# Antibody edits against NADH dehydrogenase 1 alpha subcomplex subunit 2

Target, NADH dehydrogenase [ubiquinone] 1 alpha subcomplex subunit 2: MAAAVVRGLGSALAKNLREIRIHVCQTSAASKGTRDFVEQHYVDLKRANADFPILVRECSGVEARLWARYDLGKERSVSLDNMSVDQVAQSLHTLVQAKP

Starting antibody Fv, with its heavy (H:) and light (L:) chains each numbered sequentially: VH: DVQLQESGPSLVKPSQTLSLTCSVTGDSISSSTWSWIRKFPGNRLEYMGYVNSDGYTGYNPSLKSRISITRDTSKNQYYLDLNSVTTEDTATYYCANWFLNYWGQGTLVTVSA VL: DIVLTQSPATLSVTPGNSVSLSCRASQSDVEVAHWYQQKSHESPRLLIKFTDELESGIPSRFSGSGSGTDFTLSINSVETEDFGMYFCQQFENNYYTFGGGTKLEIK

Backbone model:
């Protein structure tokens, strides 16, 4: 499920976005799905988008959160707390396809 | 391919708990997120909530005090319990996967005295 | 939160003619919409994802467009098999919101 979403994104991140940031707690249960998403899918996503910034910020106690930066400095974010890998993938796909 | 099928009573009395089962084949319920949706008379769809692969649930705020979604991974089934029903809960109930591209056939539940 | 308003509520059409169905979101935060078809006694079927992407296996006479809060499903040359309910849908904050639906019926 999540792997198919990542494959469907392919090299498309830079079409609508300038940067992705993923905030995640190293140990919390609330960040488990986000940690698993990064572990399972970061390399494939980065290989398909080699020149695109994907920043993973690990901090103790932080809310899991996905940030997207678009043109003109516009940003959006979504909480990833308590989401599974497939819910994280869906959230990413939705932010990539948005055109604020 | 994933297949889902709802089962449970078609008639429930007001103030009782509506309980439904979704049986899943073609995928393990522990590896994915699963949803309940209902369609009212008059064709309005309402997303009710989910249970994810880590056991977390999310519920429609309008139902939060009355709804429970649980699962039994050994039976590859997940469940809907809706407490204290009224006639306004009469609807066709669907189970579906997280991406909403696989749906069960739906089961009509009538709440009537 | 998000309310999706579909219009018209009912649309009567002679097969062979083309139609457009409207969906308006109360908020612009998401800026994409998805479309489902539901025929009598069937489960909903995904037609269009992310505003304009045709789902695999869906006939090319279906198309989607829109931006911001306004979305349109178009059916070029309606066929008798197309009659039924059409719903727009948005996803935000792990929550699916559906529009009230448009009934497409034979004139």
């Amino acid at each position: 499920m999540a792997a198919a979403v990542v494959r469907g994104l392919g090299s498309a991140l830079a079409k609508n976005l300038r940067e992705i940031r993923i905030h995640v707690c190293q140990t919390s249960a609330a960040s488990k799905g986000t940690r698993d998403f990064v572990e399972q899918h970061y390399v494939d996503l980065k290989r398909a988008n080699a020149d695109f910034p994907i920043l993973v910020r690990e901090c103790s106690g932080v809310e899991a959160r996905l940030w997207a930066r678009y043109d003109l400095g516009k940003e959006r974010s979504v909480s990833l707390d308590n989401m599974s890998v497939d819910q994280v993938a869906q959230s990413l796909h939705t932010l990539v396809q948005a055109k604020p | 391919d994933v297949q889902l099928q709802e089962s449970g009573p078609s008639l429930v009395k007001p103030s009782q708990t509506l309980s439904l089962t979704c049986s899943v084949t073609g995928d393990s319920i522990s590896s994915s997120t699963w949803s309940w949706i209902r369609k009212f008379p008059g064709n309005r769809l309402e997303y009710m909530g989910y249970v994810n692969s880590d056991g977390y649930t999310g519920y429609n705020p309008s139902l939060k005090s009355r709804i429970s979604i649980t699962r039994d991974t050994s039976k590859n089934q997940y469940y809907l319990d809706l407490n204290s029903v009224t006639t306004e809960d009469t609807a066709t109930y669907y189970c579906a996967n997280w991406f909403l591209n696989y749906w069960g056939q739906g089961t009509l539940v009538t709440v009537s005295a | 939160d998000i309310v999706l308003t579909q219009s018209p509520a009912t649309l009567s059409v002679t097969p062979g003619n083309s139609v457009s169905l409207s969906c308006r979101a109360s908020q612009s935060d998401v800026e994409v919409a998805h479309w489902y078809q539901q025929k009598s006694h069937e489960s909903p079927r995904l037609l269009i994802k992310f505003t304009d992407e045709l789902e695999s296996g869906i006939p090319s006479r279906f198309s989607g467009s829109g931006s911001g809060t306004d979305f349109t499903l178009s059916i070029n040359s309606v066929e008798t098999e197309d009659f039924g309910m059409y719903f727009c849908q948005q996803f935000e904050n792990n929550y699916y919101t559906f529009g009230g639906g448009t009934k497409l019926e034979i004139k």

Every structure and binding effect here is a model's prediction, presumably a reasonable guess, and none was measured.

## 1. L:Glu53

The first mutant changed L: glutamate 53 to phenylalanine in CDR-L2, where the glutamate grazed target Gln97. Computed binding fell sharply, leaving the starting design as the baseline. No reliable pose emerged, but an aromatic ring may have suited this polar spot poorly.

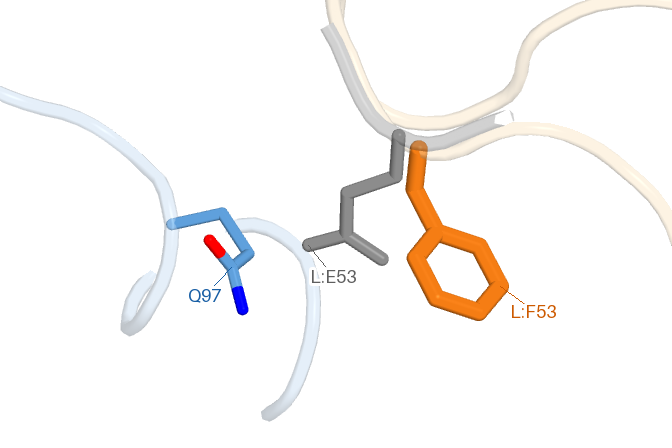
L: glutamate 53 to phenylalanine, overlaid on the baseline pose near Gln97, with the old side chain gray, the new one orange and target residues blue. These views use one predicted model apiece and draw its polar contacts as dashes; the text counts only contacts that most of the models share.

## 2. L:Phe50

This edit took L: phenylalanine 50 to histidine. The CDR-L2 phenylalanine rested against His93 and Gln97 on a target helix. The change was computed to be strongly unfavorable, and the antibody could not be placed with confidence. Histidine, smaller and more polar, probably covered that surface less well.

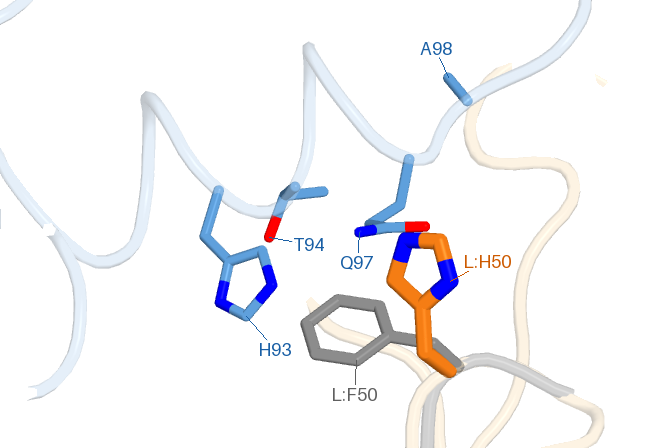
L: phenylalanine 50 to histidine, overlaid on the baseline pose beside target His93, Thr94 and Gln97.

## 3. L:Asp29 and L:Asn94

Here L: aspartate 29 to glutamine accompanied L: asparagine 94 to valine. The aspartate, in CDR-L1, made a backbone hydrogen bond with target Arg76; the asparagine, in CDR-L3, lay against target Met83 and Gln87. Computed binding went far down, with no dependable pose. Losing a charge near the arginine or an amide beside the glutamine could have been responsible.

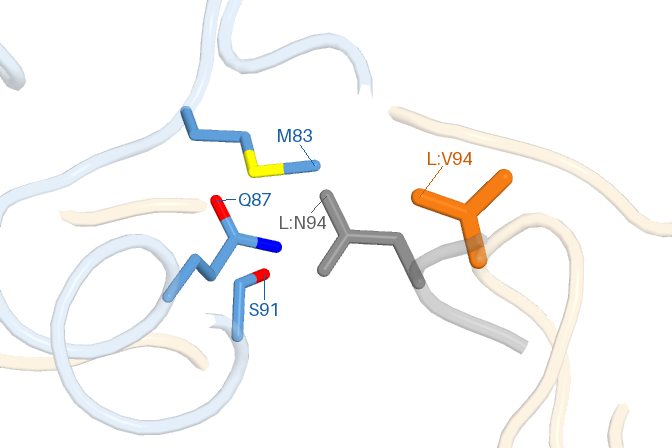
L: asparagine 94 to valine, overlaid on the baseline pose near target Met83, Gln87 and Ser91.

## 4. H:Tyr56 and H:Phe99

This mutant combined H: tyrosine 56 to isoleucine with H: phenylalanine 99 to tyrosine. The CDR-H2 tyrosine touched and hydrogen-bonded to target Asn82, while the CDR-H3 phenylalanine met target Met1, Val5, Asp86 and Gln90. Computed binding went up, and both edits entered the baseline.

H:Ile56 still leaned on Asn82, without the hydrogen bond. H:Tyr99 kept the ring contacts and added hydrogen bonds to the backbone of target Ala2 and Asp86. This mutant alone could not show which edit helped.

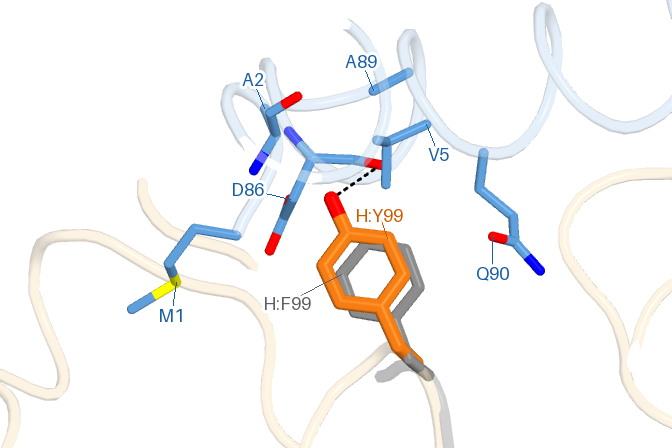
H: phenylalanine 99 to tyrosine among target Met1, Ala2, Val5, Asp86 and Gln90.

## 5. H:Asp54

The next edit, H: aspartate 54 to asparagine, altered a CDR-H2 residue that formed a salt bridge with target Lys32. It was computed to be favorable and was carried forward.

H:Asn54 only brushed target Lys32, Gly33, Met83 and Ser84. Elsewhere, L:Glu31 gained a hydrogen bond to the target's Lys99 backbone, and H:Tyr99 lost its bond to Ala2. Perhaps the salt bridge had not repaid the cost of drawing a charge out of water.

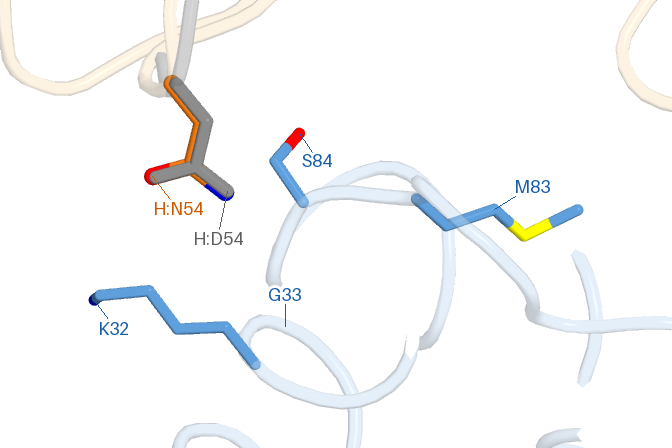
H: aspartate 54 to asparagine near target Lys32, Gly33, Met83 and Ser84.

## 6. H:Thr33 and L:Asp29

H: threonine 33 to arginine was paired with L: aspartate 29 to glutamate. The CDR-H1 threonine hydrogen-bonded to target Ser84 and Asp86 and touched Gln87; the aspartate had its backbone bond with target Arg76. The pair was computed to be highly unfavorable, and no trustworthy pose remained. Arginine may have been too long for the threonine's niche, though the glutamate could also have hurt.

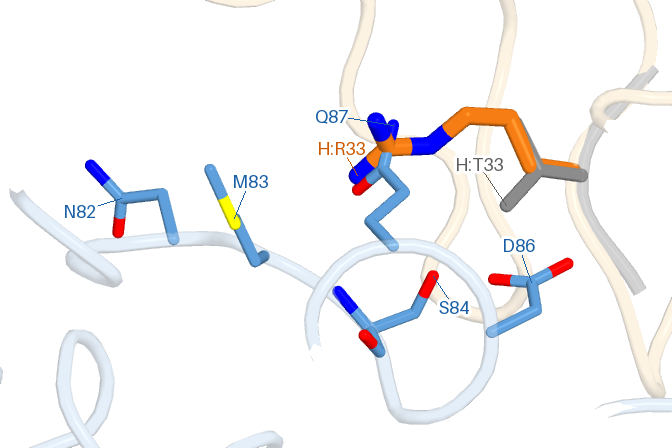
H: threonine 33 to arginine, overlaid on the baseline pose near target Ser84, Asp86 and Gln87.

## 7. H:Tyr99

This mutant changed H: tyrosine 99 to tryptophan. The tyrosine contacted target Met1, Val5, Asp86 and Gln90 and hydrogen-bonded to the Asp86 backbone. Computed binding held about level, so the baseline stood. Tryptophan lost that bond but also reached target Ala89, and the light chain made additional contacts. The site apparently had room for extra bulk without rewarding it.

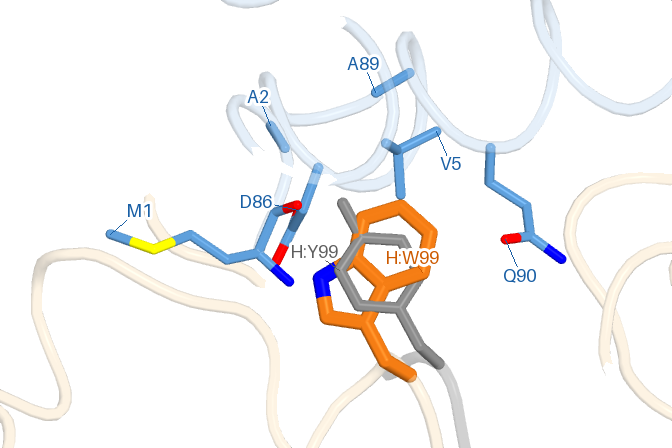
H: tyrosine 99 to tryptophan beside target Met1, Val5, Asp86, Ala89 and Gln90.

## 8. L:His34

At the end of CDR-L1, L: histidine 34 to valine replaced a residue in faint contact with target Gln90. Computed binding went down, and the edit was dropped.

Valine had no lasting contact with the target. L:Glu31 traded its hydrogen bond to target Lys99 for packing against Lys99 and Pro100, and L:Asp52 gained a salt bridge with that lysine. The histidine may have supported neighboring loops, which would explain why these new contacts did not compensate.

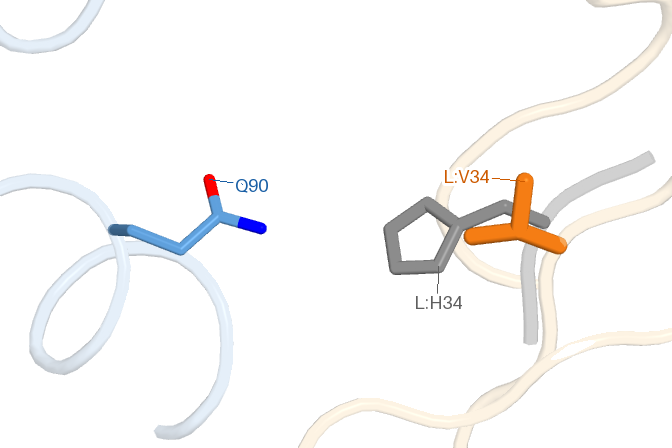
L: histidine 34 to valine near target Gln90.

## 9. H:Tyr50 and L:Ser28

H: tyrosine 50 to valine came with L: serine 28 to threonine. The CDR-H2 tyrosine lay against target Gln87, and the CDR-L1 serine made a backbone hydrogen bond with target Arg76. Computed binding dropped steeply, so neither edit was kept.

Valine fell short of the target, and threonine merely skimmed Arg76. H:Thr33 lost its hydrogen bonds to target Asp86, and L:Asp29 its bond to Arg76. New bonds from H:Tyr99 to Asp86 and L:Asn94 to Gln87 apparently could not offset disruption in both chains.

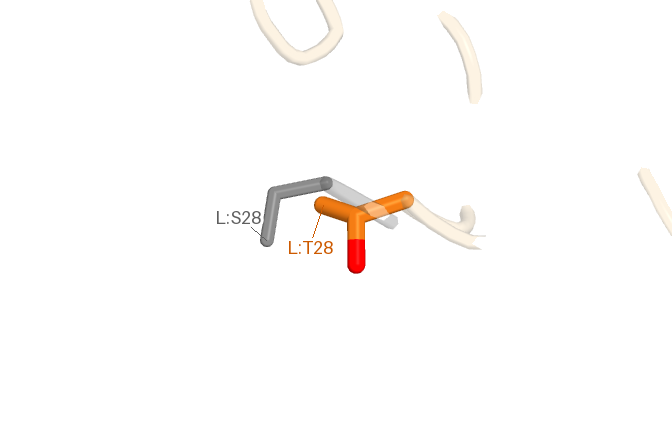
L: serine 28 to threonine, with no target residue near enough to draw.

## 10. H:Asp27

The edit H: aspartate 27 to serine involved a CDR-H1 residue with no persistent target contact. Computed binding was essentially unchanged, and the baseline stayed. Serine also stood clear, although H:Tyr99 regained its bond to target Ala2 and L:Glu31 touched target Ala98. The position probably lay outside the working interface.

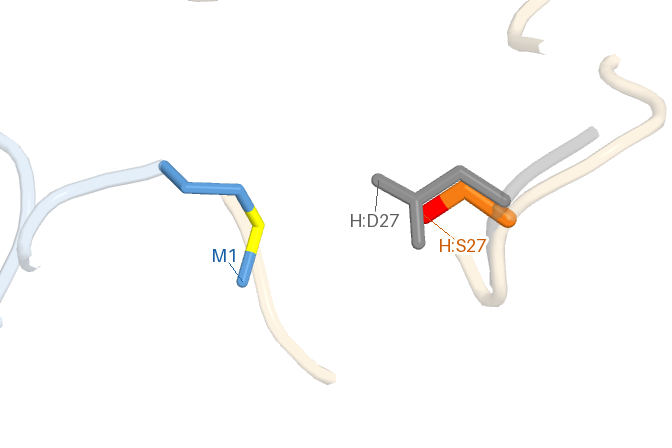
H: aspartate 27 to serine near target Met1.

## 11. H:Tyr99

With H: tyrosine 99 to glycine, this mutant removed the side chain that met target Met1, Val5, Asp86 and Gln90 and bonded to the Asp86 backbone. The edit was computed to be roughly neutral and was not adopted. Glycine kept none of those contacts, suggesting that the ring contributed little overall despite all it touched.

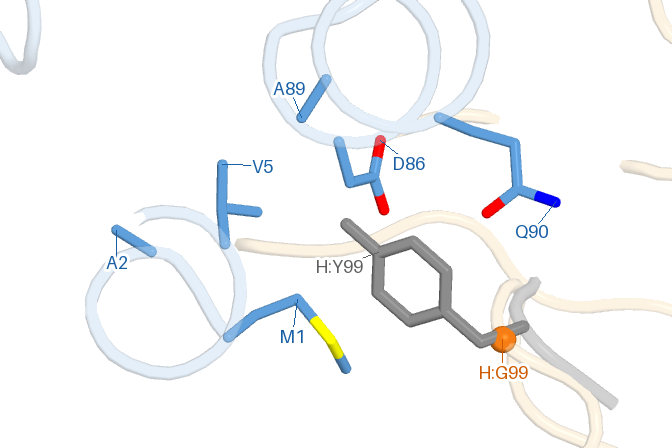
H: tyrosine 99 to glycine near target Met1, Val5, Asp86 and Gln90.

## 12. L:Ser28 and L:Asn94

L: serine 28 to glycine was joined by L: asparagine 94 to aspartate. The serine had its backbone bond with target Arg76, and the asparagine adjoined target Met83 and Gln87. Computed binding went down heavily, and the pose became uncertain. Glycine could have loosened CDR-L1, or aspartate could have put an unpaired charge against the methionine; the effects were not separable.

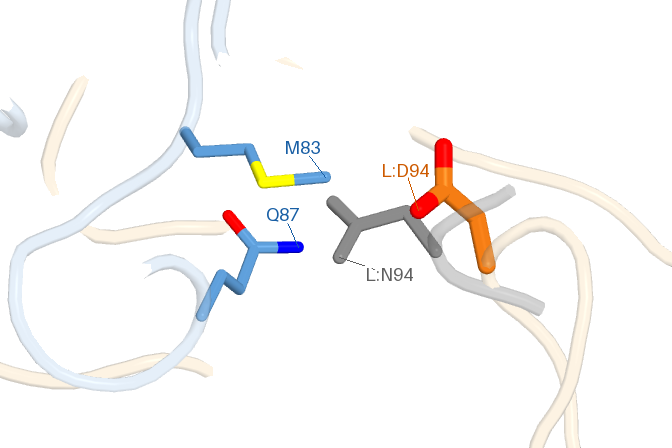
L: asparagine 94 to aspartate, overlaid on the baseline pose beside target Met83 and Gln87.

## 13. L:Phe91

In CDR-L3, L: phenylalanine 91 to tyrosine added a hydroxyl to a ring resting on target Gln90. Computed binding rose, and this mutant became the baseline. Tyrosine retained Gln90 while also touching and hydrogen-bonding to target Ser91, and L:Glu31 picked up target Ala98. The hydroxyl likely helped by finding a polar partner without sacrificing the ring's packing.

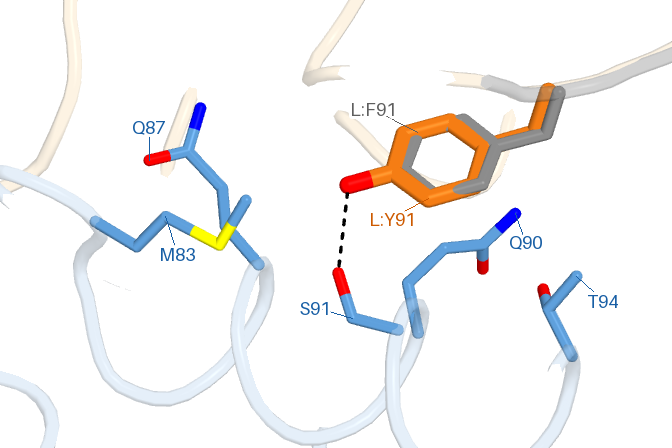
L: phenylalanine 91 to tyrosine beside target Gln87, Gln90, Ser91 and Thr94.

## 14. L:Asn94

This mutant changed L: asparagine 94 to glutamine, lengthening the side chain beside target Met83 and Gln87. Computed binding hardly moved, and asparagine stayed. Glutamine kept Met83 but lost Gln87, so a neutral amide of either length seemed acceptable.

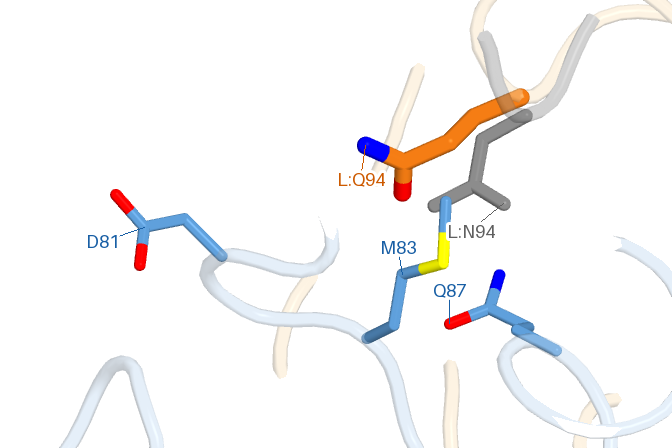
L: asparagine 94 to glutamine near target Asp81, Met83 and Gln87.

## 15. H:Tyr99

H: tyrosine 99 to phenylalanine restored the starting residue. The tyrosine now touched target Met1, Ala2, Val5, Asp86 and Gln90 and still bonded to the Asp86 backbone. The reversal was computed to make little difference, so tyrosine remained.

Phenylalanine preserved the packing without the hydrogen bond. This pointed to H:Ile56 as the likelier source of the gain in mutant 4, although the baseline had since changed and the contacts did not explain isoleucine's advantage.

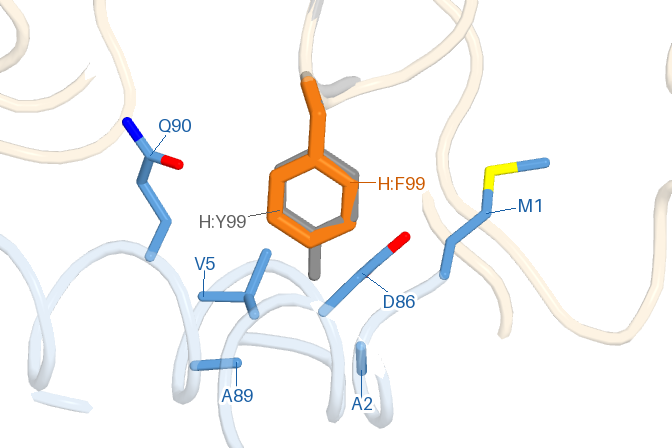
H: tyrosine 99 to phenylalanine among target Met1, Ala2, Val5, Asp86 and Gln90.

## 16. H:Asn52 and L:Ser28

H: asparagine 52 to proline was combined with L: serine 28 to histidine. The CDR-H2 asparagine touched target Ser84 and hydrogen-bonded to Gln87 and the Asn82 backbone; the serine had its backbone bond with target Arg76. Together the edits were computed to be unfavorable and were set aside.

Histidine preserved the Arg76 bond, but proline only grazed Ser84 and Gln87, and H:Tyr50 lost Gln87. H:Asn54 took over the Asn82 bond, and H:Trp98 bonded to the target's Asp86 backbone. Weakened contact with Gln87 was a plausible cause, though neither edit was tested alone.

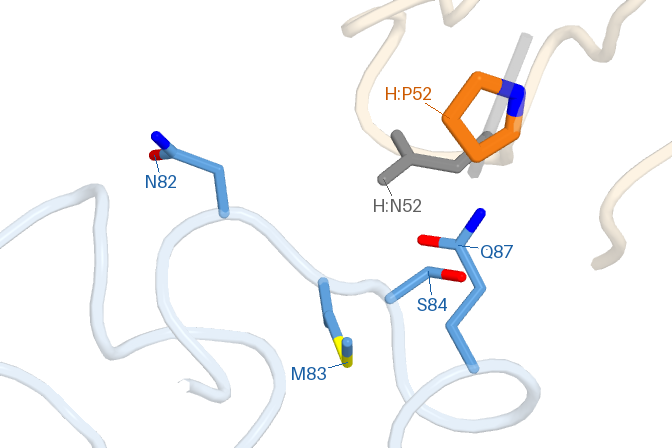
H: asparagine 52 to proline near target Asn82, Met83, Ser84 and Gln87.

## What the predictions favor

The best design was mutant 13, carrying H:Asn54, H:Ile56, H:Tyr99 and L:Tyr91. Its modelled interface was confident and its computed binding far above the start.

Final sequence: VH: DVQLQESGPSLVKPSQTLSLTCSVTGDSISSSTWSWIRKFPGNRLEYMGYVNSNGITGYNPSLKSRISITRDTSKNQYYLDLNSVTTEDTATYYCANWYLNYWGQGTLVTVSA VL: DIVLTQSPATLSVTPGNSVSLSCRASQSDVEVAHWYQQKSHESPRLLIKFTDELESGIPSRFSGSGSGTDFTLSINSVETEDFGMYFCQQYENNYYTFGGGTKLEIK

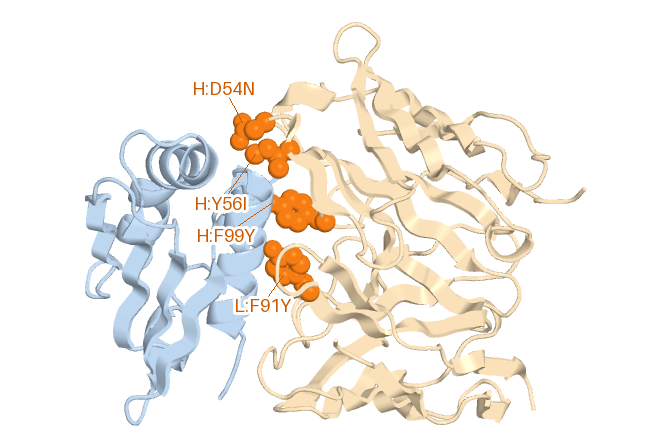
The whole final complex, with the target pale blue, the binder pale orange and side chains differing from the start as orange spheres.

Along the target helix from Asp86 to Gln97, the predictions favored aromatic rings supported by polar groups. L:Phe50 covered His93, Thr94 and Gln97, L:Glu53 hydrogen-bonded to His93 and Gln97, and L:Tyr91 reached Ser91. H:Tyr50 and H:Trp98 lay against Gln87, and L:His34 was preferred to valine.

Around the target's Asn82 to Ser84 loop, the favored design used compact, uncharged side chains: H:Thr33 and H:Asn52 for hydrogen bonds, H:Ile56 for packing, and amides at H:54 and L:94. Target Arg76 was held by backbone bonds from L:Ser28 and L:Asp29 and a salt bridge from L:Glu31. Positions H:27 and H:99 tolerated every edit tried there alone.

The predictions argued against histidine at L:50, phenylalanine at L:53 and a return to aspartate at H:54. They also counseled caution at H:33, H:50, H:52, L:28 and L:29, and with valine or aspartate at L:94, although those edits came only in pairs and none could be blamed individually.